How does a binder grip a surface where charged carboxylates sit alongside greasy and aromatic side chains? Acids give up their water reluctantly unless offered a polar partner, while hydrocarbon wants a close, dry fit. That is the problem posed by this site on a nucleotidyltransferase domain-containing protein from Bacillota.

Target sequence: MVRSFAEAAAVIRTTVMDKYPQVSRAFIFGSFADGVQTADSDLDVLIETRVAMGLSFLSLIQDIERAAGLVVDVITTRQALELESKFGYEITKKARIVYERAED

Starting nanobody: QVQLVESGGGLVQAGGSLRLSCAASGFTLRGSFLHWYRQAPGKEREWVAAIRSTGSFIHYADSVKGRFTISRDNAKNTVYLQMNSLKPEDTAVYYCNVLRFIGEDGTVEYWGQGTQVTVSS

Folding the sequences together gives this model.
């Protein structure tokens, strides 16, 4: 079971790199990004996609959960911006990057 | 079936306090974004406070910062709004809202029926 930011980052990067070419960047936010995670914390993941993932979105969540051994919530940058606009959330400012796909 | 039921409203003097509750049934609050809204007579419904079900991402409208505190108790499947230093302009029907994202682009919202808060001068 993942317990640190570094362990979570490694799981996300290895999951996304080869299997999910739709994902251009990935970030951690929430308690793991703030360094206040506990044994009961979810892992909050923010992804930027270049194309729609469709059913691969569910597969991504499941793969990260299986590898991390805890509950994982994934939202897209589009969803985060909607939350920030509607409700004043500060997700993107506090998110910490863990993966960025090289350009072509 | 999902239901959200607000309670704890009432009449209170300016400067007073109230604690609102929003009890969810038919699902757990886990994985949700939780909100309080309010609507004064003749006005549009406005957002007041937000919290993620994990307890993170707590945010408030500027008009209530420092006076209101949102919280939740996942074991009781309940969201709370502690309202202190109440003002007549806080008079409104207060609504609980739960937002869930479905996949990468779907959204489902649930609304309670509201609880009246009246602040007298």
């Amino acid at each position: 079971m993942v317990r640190s930011f570094a362990e979570a980052a490694a799981v996300i990067r290895t999951t996304v790199m080869d299997k999910y070419p739709q994902v251009s960047r990935a970030f951690i936010f929430g308690s793991f990004a703030d360094g206040v995670q506990t044994a009961d914390s979810d892992l909050d993941v923010l992804i930027e996609t270049r194309v729609a993932m469709g059913l691969s979105f569910l597969s991504l969540i499941q793969d990260i959960e299986r590898a991390a051994g805890l509950v994982v919530d994934v939202i897209t940058t589009r969803q985060a911006l909607e939350l920030e606009s509607k409700f004043g959330y500060e997700i993107t400012k506090k998110a910490r990057i863990v993966y960025e796909r090289a350009e072509d | 079936q999902v239901q959200l039921v607000e309670s704890g409203g009432g009449l209170v003097q300016a400067g007073g306090s109230l604690r609102l509750s929003c009890a969810a049934s038919g699902f757990t609050l886990r994985g949700s974004f939780l909100h309080w809204y309010r609507q004064a007579p003749g006005k549009e419904r406005e957002w007041v406070a937000a919290i993620r079900s994990t307890g993170s991402f707590i945010h408030y409208a500027d008009s209530v910062k420092g006076r209101f505190t949102i919280s939740r108790d996942n074991a009781k499947n309940t969201v709370y709004l502690q309202m202190n230093s109440l003002k007549p302009e806080d008079t409104a029907v207060y609504y609980c809202n739960v937002l869930r994202f479905i996949g990468e682009d779907g959204t489902v919202e649930y609304w309670g029926q509201g609880t009246q808060v009246t602040v007298s001068s």

Every structure here is predicted, and every verdict on binding is computed from those structures rather than measured. Numbering runs sequentially along each chain, with no antibody scheme. Each round alters the incumbent, the best design so far.

## Round 1: Position 33

Q: Could Phe33→Tyr in the binder's CDR1 weaken the interaction with the target?

A: Unlikely; it is predicted to strengthen it. The ring still rests against the target's Leu83 and Tyr89, and the added hydroxyl hydrogen-bonds to target Asp73. Tyrosine seems to suit this border between greasy and acidic surfaces, and it is carried forward.

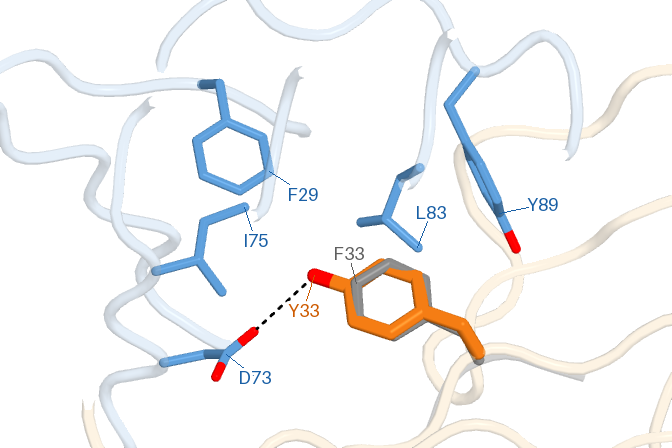
Phe33→Tyr near target Asp73, Leu83 and Tyr89, with the old side chain gray, the new one orange and target residues blue. In every panel, a dashed line is a polar contact in that particular model; the discussion ignores those that don't recur across predictions.

## Round 2: Position 57

Q: After Phe57→Leu in CDR2, does the binder attach better than before?

A: Yes, in the model it does. Phenylalanine lies against target Phe29, Gly30 and Tyr89, while leucine touches just Phe29 and Tyr89. The contacts don't explain the gain, though a smaller side chain may fit more comfortably. Leu57 joins the incumbent.

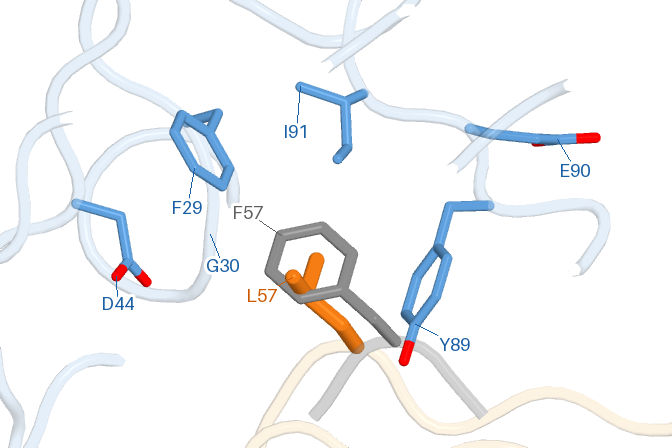
Phe57→Leu beside target Phe29, Gly30 and Tyr89.

## Round 3: Position 55

Q: Does binding get worse or better with Gly55→Arg in CDR2?

A: Better, the prediction says. Glycine has no lasting contact, whereas arginine reaches target Val36 and Thr38. Nearby, binder Arg52 gains a salt bridge to target Asp42, while binder Thr54 loses touch with that acid. Both the added surface and the rearrangement may contribute. Arg55 stays.

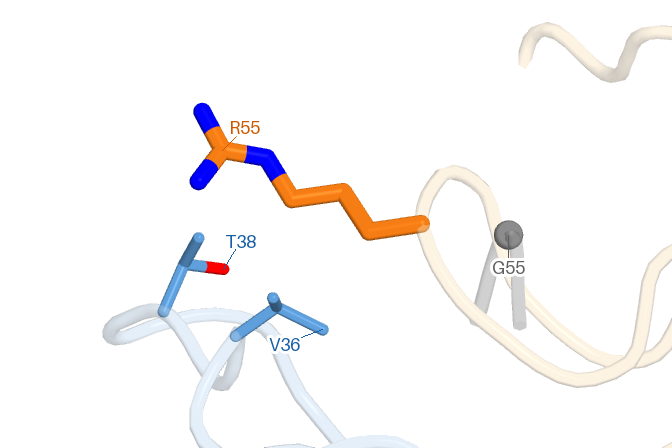
Gly55→Arg by target Val36 and Thr38, with the old binder laid onto the new pose.

## Round 4: Position 35

Q: Does His35→Leu in CDR1 tend to improve or spoil binding?

A: It is predicted to spoil it badly. Leucine contacts target Phe87 and Tyr89 as histidine does, but cannot make histidine's hydrogen bond to Tyr89. That suggests greasy contact alone is not enough here. The incumbent keeps His35.

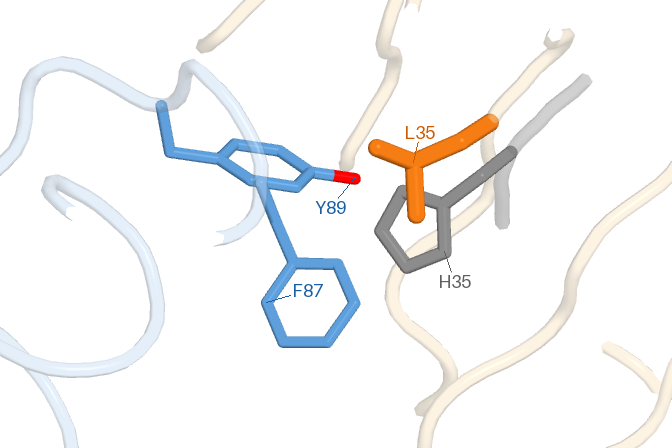
His35→Leu against target Phe87 and Tyr89.

## Round 5: Positions 33, 52 and 56

Q: Do Tyr33→Ser in CDR1, with Arg52→Tyr and Ser56→Asp in CDR2, hurt or help?

A: Together they hurt predicted binding. Ser33 hydrogen-bonds to target Tyr89 but gives up the ring's contacts. Tyr52 reaches target Asp73, Leu83 and Tyr89, at the cost of arginine's salt bridges to Asp42, Asp44 and Asp73. Asp56 replaces a hydrogen bond to target Asp34 with a like charge beside it. Any of these could be responsible, and none is kept.

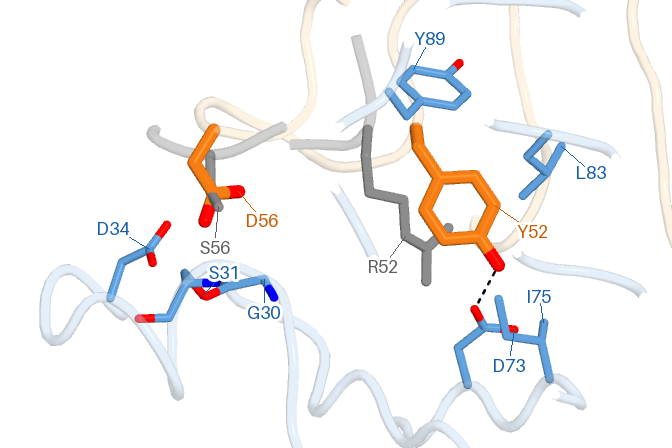
Arg52→Tyr and Ser56→Asp among target Ser31, Asp34, Asp73 and Tyr89.

## Round 6: Position 106

Q: Does Gly106→Ser in CDR3 leave affinity intact?

A: Yes, predicted affinity is about the same. Either residue only grazes target Gln79, so the hydroxyl presumably has little to do, and a few contacts gained elsewhere bring no clear benefit. Gly106 remains.

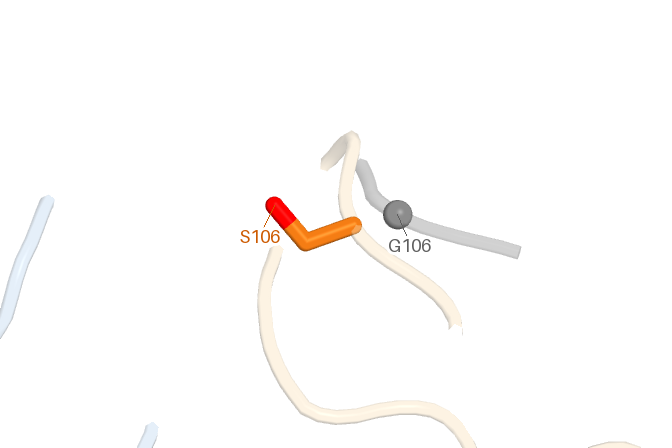
Gly106→Ser, with no target residue close enough to draw.

## Round 7: Positions 33, 51 and 103

Q: Could Tyr33→Glu in CDR1, Ile51→Pro in CDR2 and Gly103→His in CDR3 weaken the interaction?

A: Yes, the prediction is far worse, and the binder cannot be placed reliably, so the new contacts are unknown. Glutamate would bring negative charge near target Asp73. Proline and histidine could disturb the backbone hydrogen bonds that Ile51 and Gly103 make to target Tyr89 and Gln79, respectively. The blame cannot be divided, and the incumbent stands.

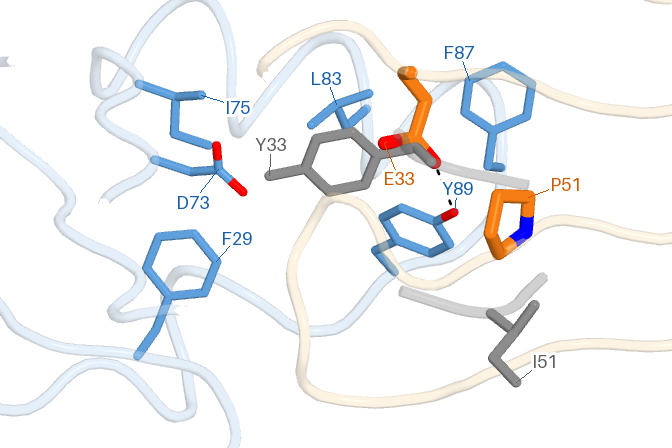
Tyr33→Glu and Ile51→Pro, shown with target Asp73, Leu83 and Tyr89.

## Round 8: Position 51

Q: After Ile51→Met in CDR2, does the binder attach better?

A: No, it is expected to attach about as before. This position hydrogen-bonds to target Tyr89 through its backbone, which methionine does equally well. Ile51 is retained.

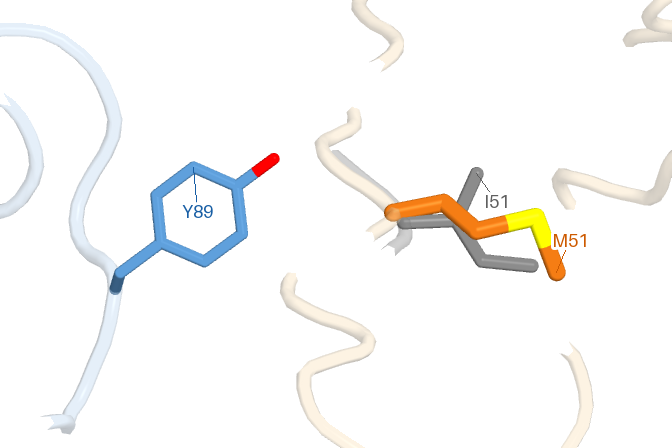
Ile51→Met near target Tyr89.

## Round 9: Positions 52, 54 and 107

Q: Is binding worse or better with Arg52→Lys and Thr54→Glu in CDR2, plus Thr107→Arg in CDR3?

A: Most likely better, by the model. Lys52 preserves the salt bridges to target Asp42, Asp44 and Asp73. Glu54 hydrogen-bonds to target Thr38, where threonine had no stable partner. Arg107 turns a glancing contact with target Glu82 into a salt bridge, though it sits near the like-charged Lys86. Binder Arg30 also switches from target Asp42 to Asp40. The credit belongs to the set, and all three are carried forward.

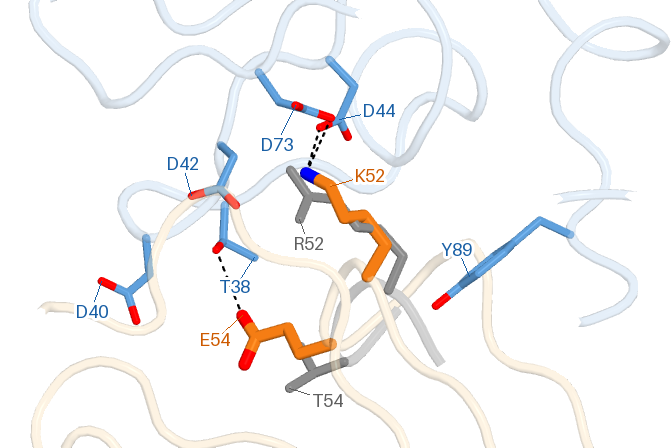
Arg52→Lys and Thr54→Glu facing target Thr38, Asp42, Asp44 and Asp73.

## Round 10: Position 52

Q: Does Lys52→Met in CDR2 tend to improve or spoil binding?

A: It tends to spoil it in the prediction. Methionine is similar in length but uncharged. The salt bridges to target Asp42, Asp44 and Asp73 vanish, leaving only faint contact. This acidic cluster appears to want a positive charge, so Lys52 stays.

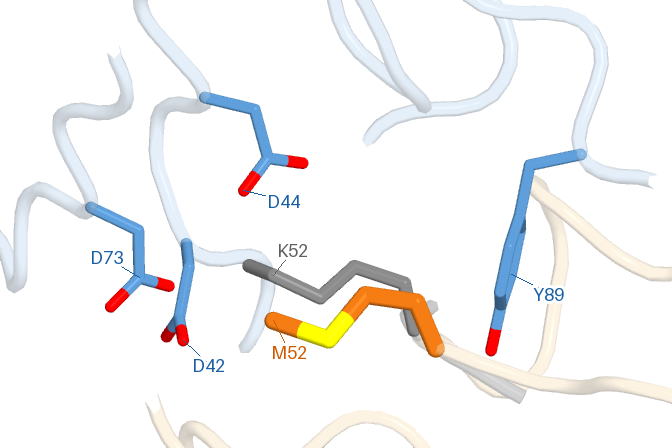
Lys52→Met at target Asp42, Asp44 and Asp73.

## Round 11: Positions 33, 54 and 55

Q: Do Tyr33→Phe in CDR1, with Glu54→Ser and Arg55→His in CDR2, hurt or help?

A: They are predicted to hurt. Phe33 keeps its hydrophobic contacts but loses the hydrogen bond to target Asp73. Ser54 no longer holds target Thr38, and His55 touches Thr38 but not Val36. The decline fits round 1, although the hydroxyl's share is not isolated here. The incumbent is unchanged.

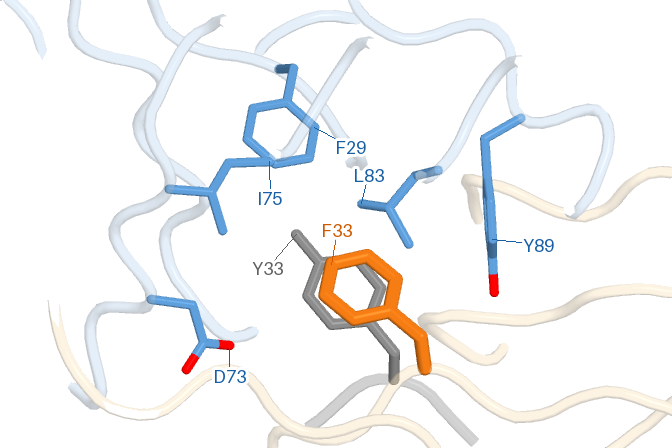
Tyr33→Phe near target Asp73, Ile75, Leu83 and Tyr89.

## Round 12: Position 102

Q: Does Ile102→Val in CDR3 leave affinity intact?

A: No, predicted affinity drops. Isoleucine just brushes the target's Phe57, and the shorter valine has no consistent contact. Binder Asn74 also loses a hydrogen bond to the backbone of target Asp40. Such small changes explain little, though isoleucine may help shape the loop. It stays.

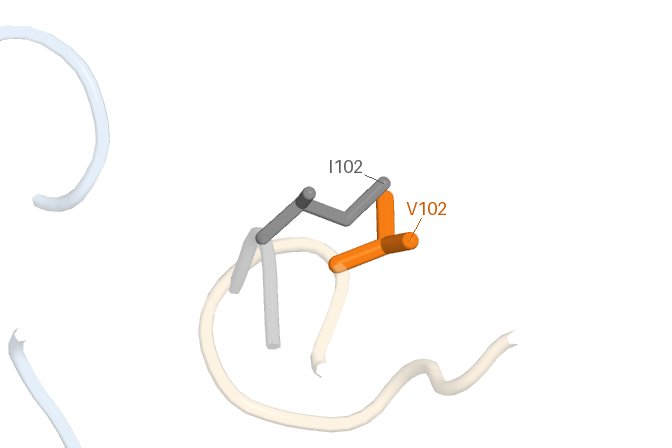
Ile102→Val, with no target residue near enough to show.

## Round 13: Positions 52, 55 and 102

Q: Could Lys52→Tyr and Arg55→Phe in CDR2, with Ile102→Leu in CDR3, weaken the interaction?

A: Yes, they are expected to weaken it. Tyr52 offers target Asp44 and Asp73 hydrogen bonds in place of salt bridges. Phe55 still covers target Val36 and Thr38, while Leu102 loses the light touch on target Phe57. The missing charge at 52 is a plausible cause, given round 10, but the others may contribute. None is adopted.

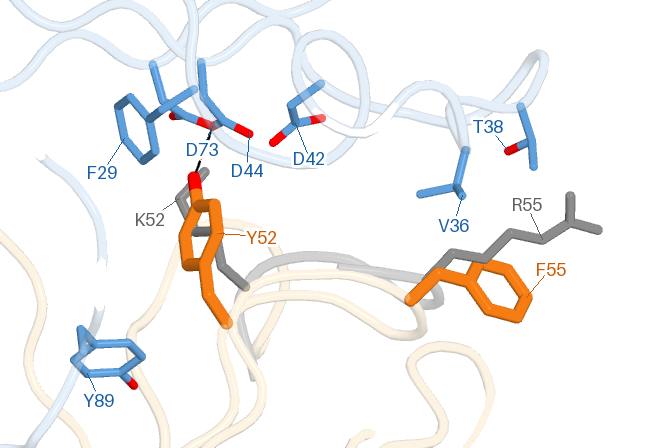
Lys52→Tyr and Arg55→Phe with target Val36, Thr38, Asp44 and Asp73.

## Round 14: Position 57

Q: After Leu57→Arg in CDR2, does the binder attach better?

A: No, it attaches less well in the model. Arginine gains a salt bridge to target Asp44 but leaves Phe29 and Tyr89, and binder His35, Tyr37 and Arg55 each lose some contact. With binder Lys52 already serving Asp44, the extra charge may not repay those losses. Leu57 remains.

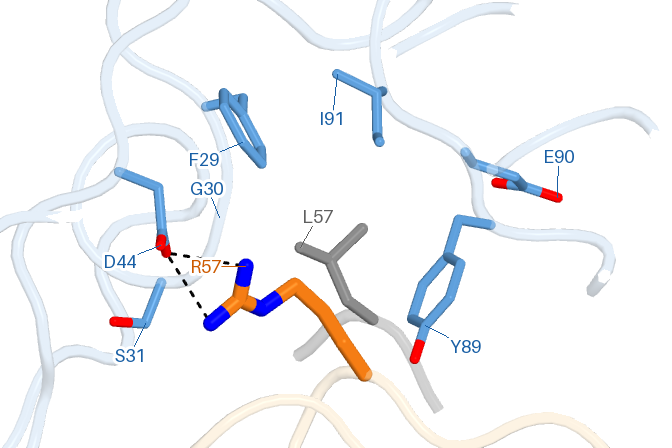
Leu57→Arg among target Phe29, Gly30, Asp44 and Tyr89.

## Round 15: Position 55

Q: Does binding get worse or better with Arg55→Tyr in CDR2?

A: Worse, according to the prediction. Both side chains lie against target Val36 and Thr38, so the contacts don't account for it. Arginine's flexibility, or its charge near an acidic surface, might matter. The incumbent keeps it.

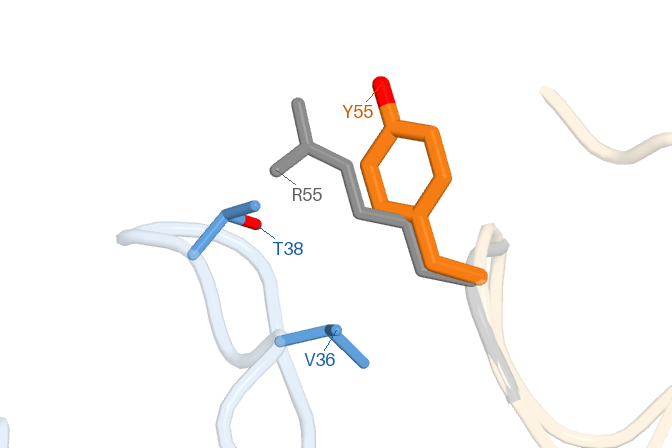
Arg55→Tyr over target Val36 and Thr38.

## Round 16: Position 35

Q: Does His35→Tyr in CDR1 tend to improve or spoil binding?

A: It spoils predicted binding severely. Tyrosine still meets target Phe87 and Tyr89 but, like leucine, lacks the hydrogen bond to Tyr89. Binder His59 and Asn74 lose hydrogen bonds too. Histidine's compact ring apparently puts a polar atom just where it is needed, and it stays.

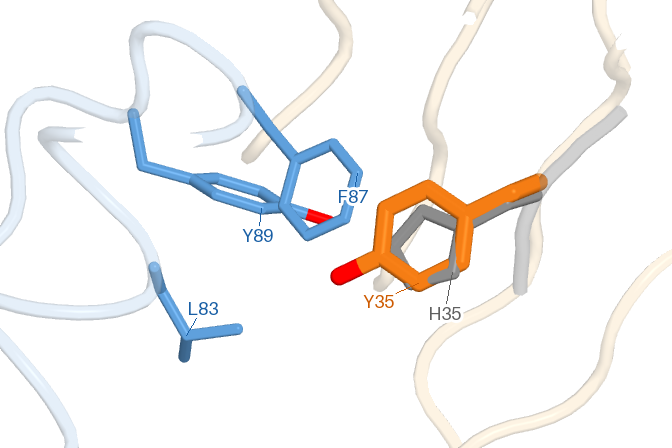
His35→Tyr beside target Leu83, Phe87 and Tyr89.

## Round 17: Position 57

Q: Does Leu57→Gln in CDR2 hurt or help?

A: Neither, the model suggests. Glutamine gives up target Phe29 and Gly30, keeps Tyr89, and hydrogen-bonds to the backbone of Glu90. The trade appears roughly even, and the incumbent holds with Leu57.

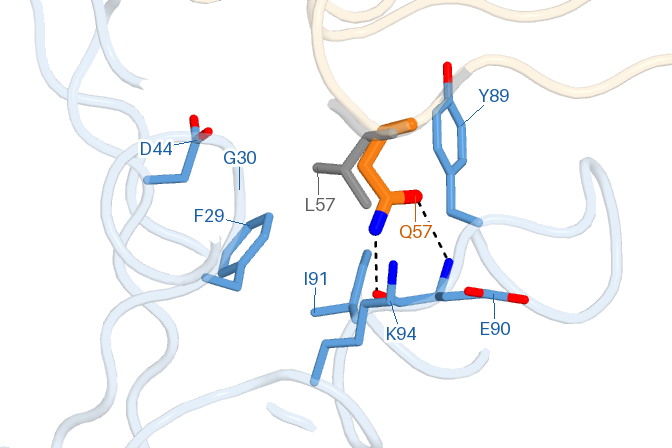
Leu57→Gln near target Phe29, Tyr89 and Glu90.

## What this target wants

The best design is the incumbent from round 9, carrying Phe33→Tyr, Arg52→Lys, Thr54→Glu, Gly55→Arg, Phe57→Leu and Thr107→Arg. It is predicted to bind far better than the start, with a confidently modelled interface.

Final nanobody: QVQLVESGGGLVQAGGSLRLSCAASGFTLRGSYLHWYRQAPGKEREWVAAIKSERSLIHYADSVKGRFTISRDNAKNTVYLQMNSLKPEDTAVYYCNVLRFIGEDGRVEYWGQGTQVTVSS

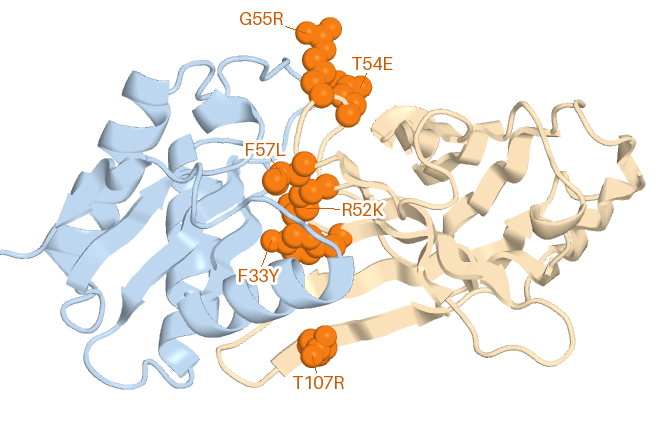
The final complex, with the target pale blue, the binder pale orange and side chains that differ from the start as orange spheres.

The predictions favor a positive charge at binder position 52, facing target Asp42, Asp44 and Asp73. They favor tyrosine at 33, pairing hydrophobic contact with a hydrogen bond to Asp73, and histidine at 35, bonded to target Tyr89. Arginine does best at 55, leucine or glutamine works at 57, and isoleucine is preferred at 102. Glu54 and Arg107 find partners, but their support comes only from combined substitutions.

Other contacts go untested individually. Binder Tyr37 and Trp47 cover target Phe87, Phe101 lies against target Ile75 and Leu83, and Gly103 and Glu104 hold target Gln79 through their backbones.

The predictions argue most strongly against replacing His35 with leucine or tyrosine, and against combining Glu33, Pro51 and His103. They also disfavor a neutral residue at 52, an aromatic ring in place of Arg55, and arginine at 57, where even a new salt bridge seems not to pay for the aromatic contacts it costs.